# An antibody against a Nocardia response regulator

A phenylalanine sits on a loop between two helices, offering its aromatic ring to a binder. Nearby lie greasy leucine and isoleucine side chains, bordered by arginines. This is our site on a response regulator transcription factor from Nocardia, and our binder is an antibody Fv.

Target, possibly a single domain: MTTVSFATHSNHSATLTRRERGIVALAAQGMSNRDIAERLFISIRTVENHLQRSYHKLGIHSRHELCDAAERMRAAV

Starting antibody: VH: EVQLQQSGAELVRPGASVKLSCKASGYSLTDLIIHWVKQTPVHGLEWIGAIDADEGRTVYNQKFKGKATLTADISSTTAYMELRSLTSEDSAVYFCISSEWNFSSDYWGQGTTLTVSS VL: DIVMTQSPSSLAVSAGEKVTLSCKSSQSLSSSNGIIFFLAWYQQKPGLSPTLLIYWASNRASGVPDRFTGSGSGTDFTLTITSVQAEDLAVYYCKQHYKLPTFGGGTKLEIK

The predicted pose of the binder on its target:
């Protein structure tokens, strides 16, 4: 069981908000957008919007890139 | 760090309503989801519901629908819970809570004791 | 609703002893990929608000001593306290947030 953090890296355009950091962390652990939405009591669209903003700020294009980065961080431990 | 300051103890009569408050500091309410929990010796801890002030969305435990109403005032950074048609079964300690969005930390208010005296 | 069952309801132990508390859920608390279990443990000392000890079944919250260990998966979860100390006098609750949150009935731990 692990927690993935992206808080230490500067992004290309802006810093992730507190909400964005939390949602990104859950997505990086492999939770589906529906799983995230249900646990946080927000809509799936809201989850999608936060992830898209986060991808832009992180300089990546998809959830797949986010999950790959998280896998590399866990393996490097 | 989020700090939650709850309103003081309440002594009310059956049939009345009460509005409990939970003032947040350290963050805007739009950065928080505020949960409410009831604690009694008989039933332990019971989740009442949650409010996301950013979306204006509330979710309730079905047991508390019609009893509790959750609202938030972003400008005063205060969340509220109104309990209506009070009975002795509503006597409890009520907590407001905010969790980190990844669930790694919880911030609990100090609790408000409600006594409904017949 | 997901029912959370804790056992024992209470126990008394001497300082330094190992304690194991059980929490069982009526449904699996596993995320879709099986890595996360949506179970938390809380400690409530007399007269105080609960505090988070363990999140996602096995992660210690910040500042929680190493003697507190969460484990388990699926429906069966355990909080272990190695070398119990006097300050551990509390009621311990498990909570699931797989669906609308529900708490276990608590385990009261007394020292002596």
């Amino acid at each position: 069981m692990t927690t993935v953090s992206f808080a230490t890296h500067s992004n290309h355009s802006a810093t992730l908000t507190r909400r964005e950091r939390g949602i990104v962390a859950l997505a990086a652990q492999g939770m589906s957008n529906r799983d995230i939405a249900e646990r946080l009591f927000i809509s799936i669209r809201t989850v999608e919007n936060h992830l898209q903003r986060s991808y832009h700020k992180l300089g990546i294009h998809s959830r797949h890139e986010l999950c790959d980065a998280a896998e590399r961080m866990r393996a490097a431990v | 760090e989020v700090q939650l300051q709850q309103s003081g103890a309440e002594l009310v009569r059956p049939g009345a309503s009460v509005k409990l408050s939970c003032k947040a500091s350290g963050y805007s309410l739009t950065d928080l989801i505020i949960h409410w929990v009831k604690q009694t010796p008989v039933h332990g801890l019971e989740w009442i519901g949650a409010i996301d002030a950013d979306e204006g969305r509330t979710v309730y435990n079905q047991k508390f629908k019609g009893k509790a109403t959750l609202t938030a005032d972003i400008s005063s950074t205060t969340a509220y819970m109104e309990l209506r048609s009070l009975t002795s079964e509503d006597s409890a300690v009520y907590f407001c809570i905010s969790s980190e969005w990844n669930f790694s930390s919880d911030y609990w208010g100090q609790g408000t004791t409600l006594t409904v005296s017949s | 609703d997901i029912v959370m069952t804790q056992s024992p309801s209470s126990l008394a132990v001497s300082a330094g002893e190992k304690v194991t508390l059980s929490c069982k859920s009526s449904q699996s608390l596993s995320s879709s990929n099986g890595i996360i279990f949506f179970l938390a443990w809380y400690q409530q000392k007399p007269g105080l608000s609960p505090t988070l000890l363990i999140y996602w079944a096995s992660n210690r919250a910040s500042g929680v001593p190493d003697r507190f260990t969460g484990s388990g998966s699926g429906t069966d979860f355990t909080l272990t306290i190695t070398s119990v100390q006097a300050e551990d006098l509390a009621v311990y609750y498990c909570k699931q947030h797989y669906k609308l949150p529900t708490f276990g009935g608590g385990t009261k731990l007394e020292i002596k």

Every structure here is computed, as is every verdict on binding; nothing is measured. Each variant is built on the best design so far, the incumbent, and compared with it. Antibody residues carry VH or VL, all others belong to the target, and numbering runs sequentially along each chain.

## The rim of the site

Do VH tyrosine 27 to tryptophan and VL serine 32 to asparagine help or harm binding?

Prediction: neither, really. In CDR-H1, the larger ring rests against Arg18 as the smaller one does. In CDR-L1, asparagine keeps serine's hydrogen bond to Asp35 and adds some packing. Both preserve an existing role, and the starting design remains the incumbent.

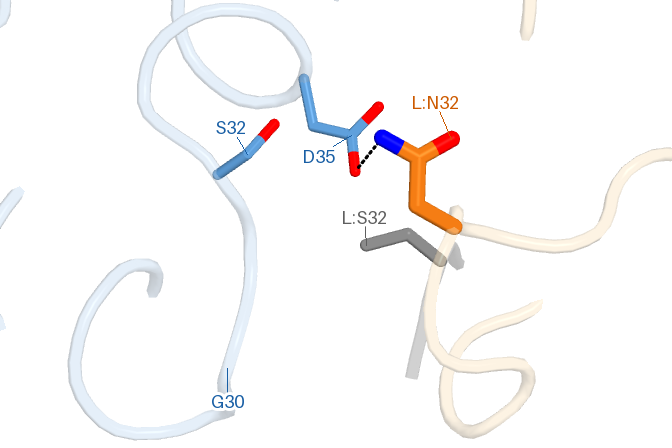
VL serine 32 to asparagine near Gly30, Ser32 and Asp35, with the old side chain gray, the new one orange and target residues blue. Here and below, any dashes link polar atoms that lie close in one sampled model; a bond that most other predictions lack is treated as absent in the text.

Is the binder improved by VH serine 99 to tyrosine and VL phenylalanine 38 to leucine?

Prediction: it appears not; little changes. VH position 99, in CDR-H3, only grazes Arg18 with either side chain. Leucine in CDR-L1 keeps the contact with Arg39 but loses Met31, a loss this pair seems to tolerate.

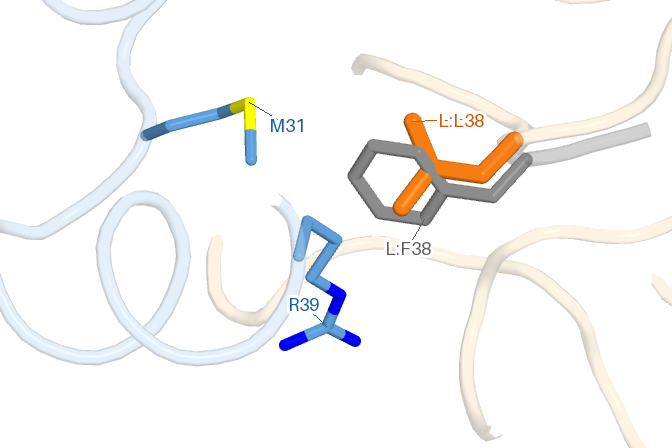
VL phenylalanine 38 to leucine beside Met31 and Arg39.

Does the variant with VL asparagine 33 to serine and VL proline 101 to alanine beat the incumbent?

Prediction: no, it is on par. The shorter serine loses a hydrogen bond to the Gln29 backbone, and alanine in CDR-L3 lets go of Phe41. VH Ala50 picks up Phe41, which may compensate.

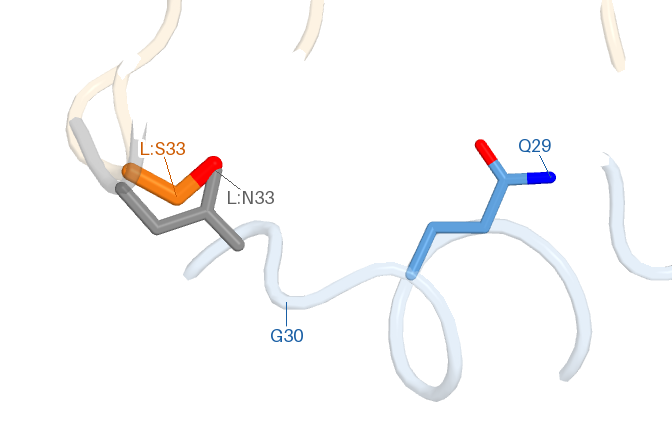
VL asparagine 33 to serine near Gln29 and Gly30.

What do VH asparagine 102 to aspartate and VL tyrosine 98 to serine do for binding?

Prediction: very little. Aspartate lies against Gly22 just as asparagine does. Serine trades the tyrosine's packing on Arg39 for a hydrogen bond, while the antibody backbone keeps its own bond to that arginine, a contact that needs no particular side chain.

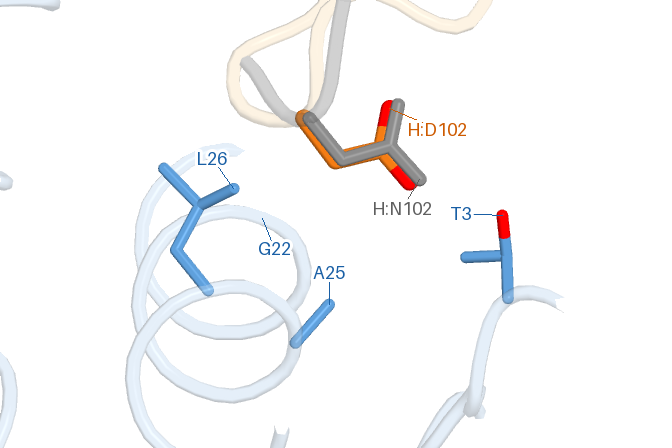
VH asparagine 102 to aspartate among Thr3, Gly22, Ala25 and Leu26.

Is the design any better with VH aspartate 31 to glutamate and VL asparagine 59 to threonine?

Prediction: it appears about the same. VH position 31 bonds to Arg18 through its backbone, so a longer acid changes little. VL position 59, in CDR-L2, gives up only a faint brush with Met1 and Thr2.

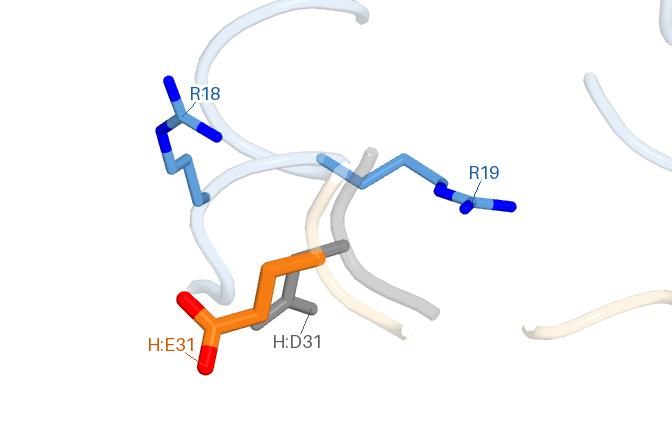
VH aspartate 31 to glutamate beside Arg18 and Arg19.

## The hydrophobic centre

Are VH arginine 57 to aspartate and VH phenylalanine 103 to glutamate an improvement on the incumbent?

Prediction: no, a step backward. VH Arg57, in CDR-H2, lies against Phe41 and Ile42 and hydrogen-bonds to the Ile42 backbone; the short aspartate hardly makes contact. VH Phe103 covers Leu26, Arg39 and Leu40, whereas glutamate merely skims Arg39 despite their opposite charges. Acids probably suit this greasy surface poorly, though either mutation could be responsible. Both are dropped.

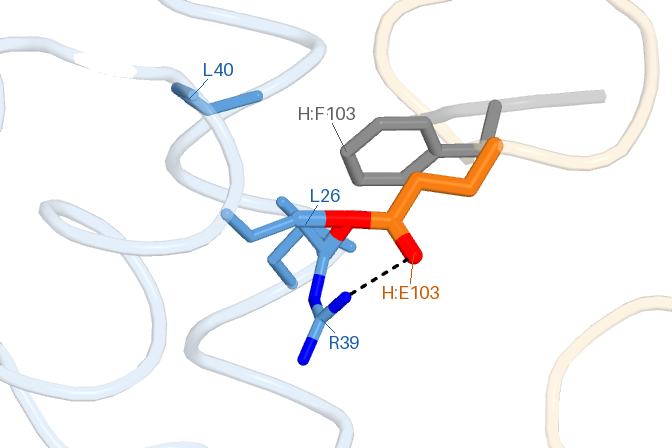
VH phenylalanine 103 to glutamate facing Leu26, Arg39 and Leu40.

Do VH isoleucine 33 to valine and VL asparagine 59 to arginine strengthen or weaken binding?

Prediction: neither. Valine, one carbon smaller, loosens the packing on Leu40, while VH Ala50 and VH Asp52 settle against Phe41 and Ile42, perhaps making up for it. The arginine only brushes Thr2 and Thr3. The starting design stays.

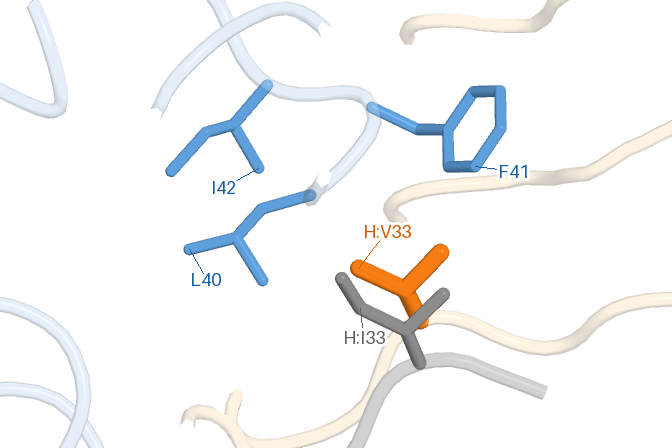
VH isoleucine 33 to valine near Leu40, Phe41 and Ile42.

## The Asp35 edge and the Arg19 side

Is the binder improved by VH asparagine 102 to serine and VL serine 32 to glutamate?

Prediction: it appears so, and this variant becomes the incumbent. Serine keeps the contact with Gly22. Glutamate reaches the target's Ser32 with a hydrogen bond, packs against Asp35 and bonds to it through the antibody backbone, although the two negative charges sit close. Elsewhere, VH Trp101 gains Ile23 and His50, while VH His35 and VH Trp47 release Phe41. Neither mutation can claim the gain alone.

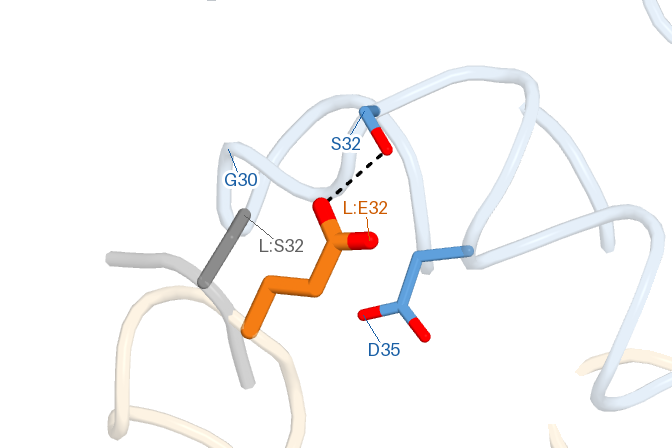
VL serine 32 to glutamate near Gly30, Ser32 and Asp35.

Does the variant with VL glutamate 32 to serine and VL histidine 97 to phenylalanine outdo the incumbent?

Prediction: no, it falls behind. Serine removes the like-charge pairing and bonds to Asp35, but loses the target's Ser32. Phenylalanine in CDR-L3 packs against Arg39, which histidine only grazes. Meanwhile VH Trp101 slips off Ile23, Ile42 and His50, possibly outweighing these local gains.

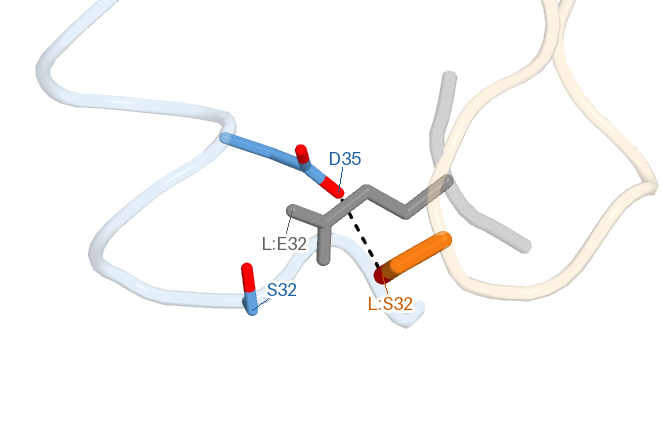
VL glutamate 32 to serine beside Ser32 and Asp35.

Do VH aspartate 52 to glutamate and VL tyrosine 55 to glutamate help or harm?

Prediction: they harm binding greatly. In the incumbent, VH Asp52 in CDR-H2 forms a salt bridge with Arg19, and the framework residue VL Tyr55 has no steady target contact. The variant yields no reliable bound structure, so contacts cannot explain the drop. The longer acid might not fit, or the framework charge might unsettle nearby loops.

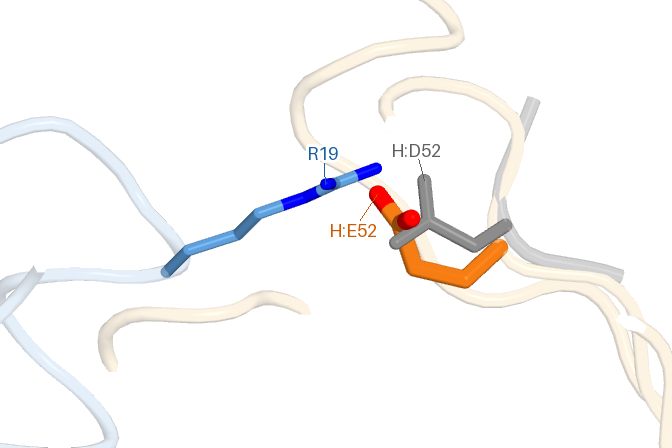
VH aspartate 52 to glutamate near Arg19, with the variant laid onto the earlier design's pose.

Is the design better with VL glutamate 32 to histidine and VL lysine 99 to methionine?

Prediction: it appears not; binding worsens. Histidine makes none of glutamate's hydrogen bonds and only skims Ser32, Arg34 and Asp35. Methionine loses a faint touch on Phe41. Again VH Trp101 leaves Ile23 and His50, suggesting that changes at this edge affect how the whole antibody sits.

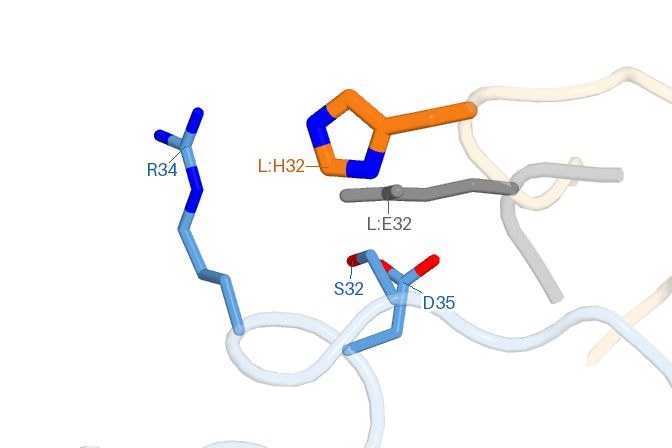
VL glutamate 32 to histidine near Ser32, Arg34 and Asp35.

## Around Leu40 and Phe41

Do VH phenylalanine 103 to tyrosine and VL isoleucine 35 to proline improve on the incumbent?

Prediction: no, they set it back. Tyrosine keeps Leu40 but exchanges packing on Arg39 for a hydrogen bond to its backbone. Proline loses a light contact with Gln29 and may constrain CDR-L1. VH Trp101 also loses Ile23 and His50. An added hydrogen bond need not repay lost packing, though the proline may share the blame.

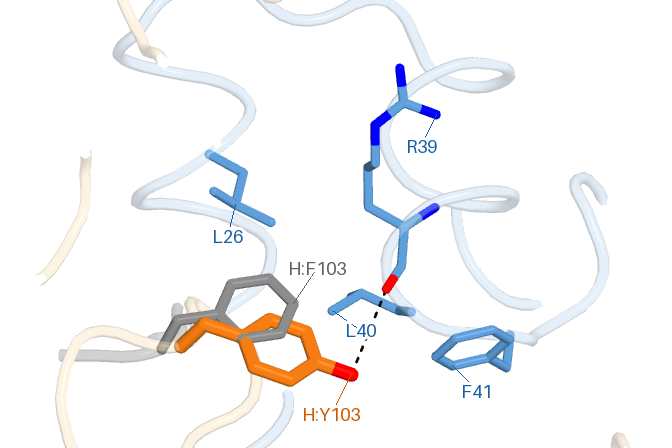
VH phenylalanine 103 to tyrosine among Leu26, Arg39, Leu40 and Phe41.

How do VH valine 59 to isoleucine and VL proline 101 to valine affect binding?

Prediction: hardly at all. The longer isoleucine in CDR-H2 turns a glancing contact with Phe41 into proper packing, and the new valine just reaches that ring. Contacts with His50 and Gly22 fade elsewhere, perhaps cancelling the benefit. The incumbent stays.

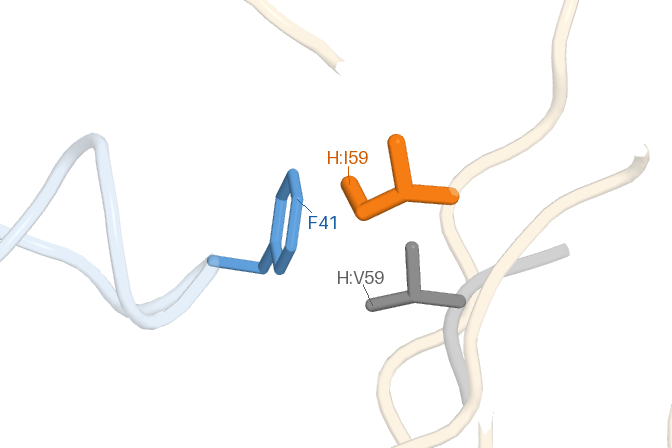
VH valine 59 to isoleucine beside Phe41.

## Between Arg19 and His50

Is the binder improved by VH aspartate 52 to asparagine and VH tryptophan 101 to tyrosine?

Prediction: it appears so, and both are carried forward. The pose shifts. Asparagine gives up the Arg19 salt bridge and hydrogen-bonds to the Leu40 backbone, while VH Asp31 takes over pairing with Arg19. Tyrosine holds Arg19, Gly22, Ile23 and Leu40, but not Ile42 or His50. VH Ile33 gains Leu40, and VH Glu100 loses its salt bridge to Arg18. The smaller ring and neutral amide may together permit a better fit.

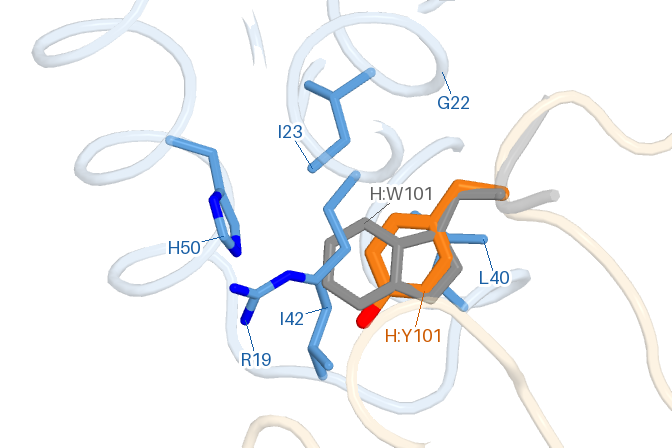
VH tryptophan 101 to tyrosine among Arg19, Gly22, Ile23, Leu40, Ile42 and His50.

Does the variant with VH aspartate 54 to glutamate and VH serine 99 to threonine surpass the incumbent?

Prediction: yes, an improvement, and both are kept. Like aspartate, glutamate in CDR-H2 packs against Arg19, forms a salt bridge with it and hydrogen-bonds to His50. Neither serine nor threonine steadily touches the target. The contacts do not explain this gain.

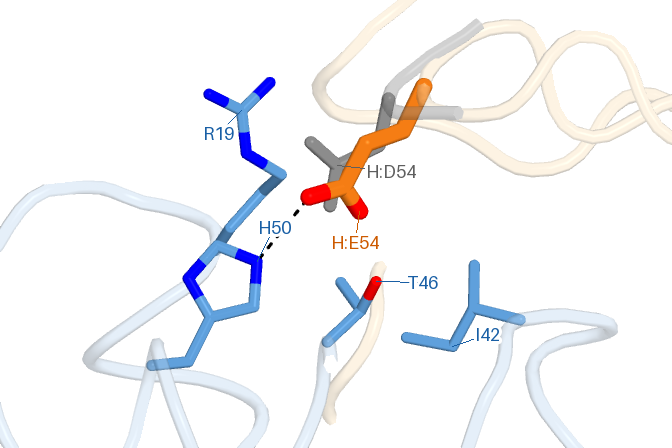
VH aspartate 54 to glutamate near Arg19, Ile42, Thr46 and His50.

## The whole interface

That last variant is the best overall, predicted to bind far better than the start, with moderate confidence in its modelled interface. It carries VH Asn52, Glu54, Thr99, Tyr101 and Ser102, plus VL Glu32.

Final antibody: VH: EVQLQQSGAELVRPGASVKLSCKASGYSLTDLIIHWVKQTPVHGLEWIGAINAEEGRTVYNQKFKGKATLTADISSTTAYMELRSLTSEDSAVYFCISTEYSFSSDYWGQGTTLTVSS VL: DIVMTQSPSSLAVSAGEKVTLSCKSSQSLSSENGIIFFLAWYQQKPGLSPTLLIYWASNRASGVPDRFTGSGSGTDFTLTITSVQAEDLAVYYCKQHYKLPTFGGGTKLEIK

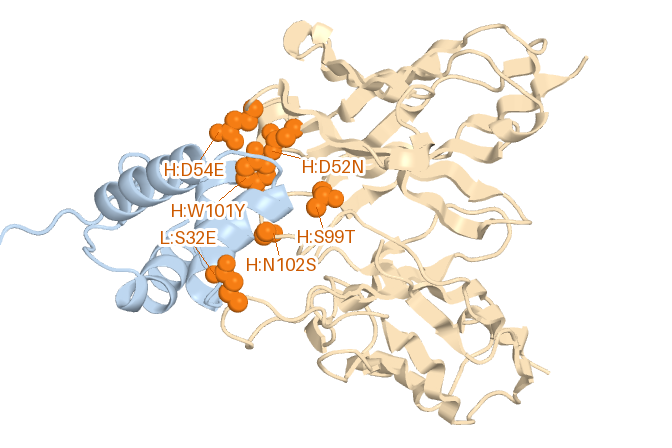
The final complex, with the target pale blue, the antibody pale orange and side chains that differ from the start as orange spheres.

The predictions favor aromatic cover for the hydrophobic centre: VH Tyr101 over Gly22, Ile23 and Leu40, and VH Phe103 over Leu26, Arg39 and Leu40. Phe41 is held by VH Ile33, Ala50, Arg57 and Val59, and extra packing there shows no net benefit.

Around that centre they favor polar partners: acids at VH 31 and 54 for Arg19, a short amide at VH 52 for the Leu40 backbone, and VH Glu55 for Ser43 and Thr46. VL Glu32 bonds to the target's Ser32 and, in the final model, pairs with Arg34, which may offset the nearby Asp35.

Since all mutations come in pairs, the cautions are tentative. The predictions argue against acids at VH 57 and 103, tyrosine at VH 103 alongside proline at VL 35, and replacing VL Glu32. Above all, they disfavor glutamate at VH 52 together with glutamate at VL 55.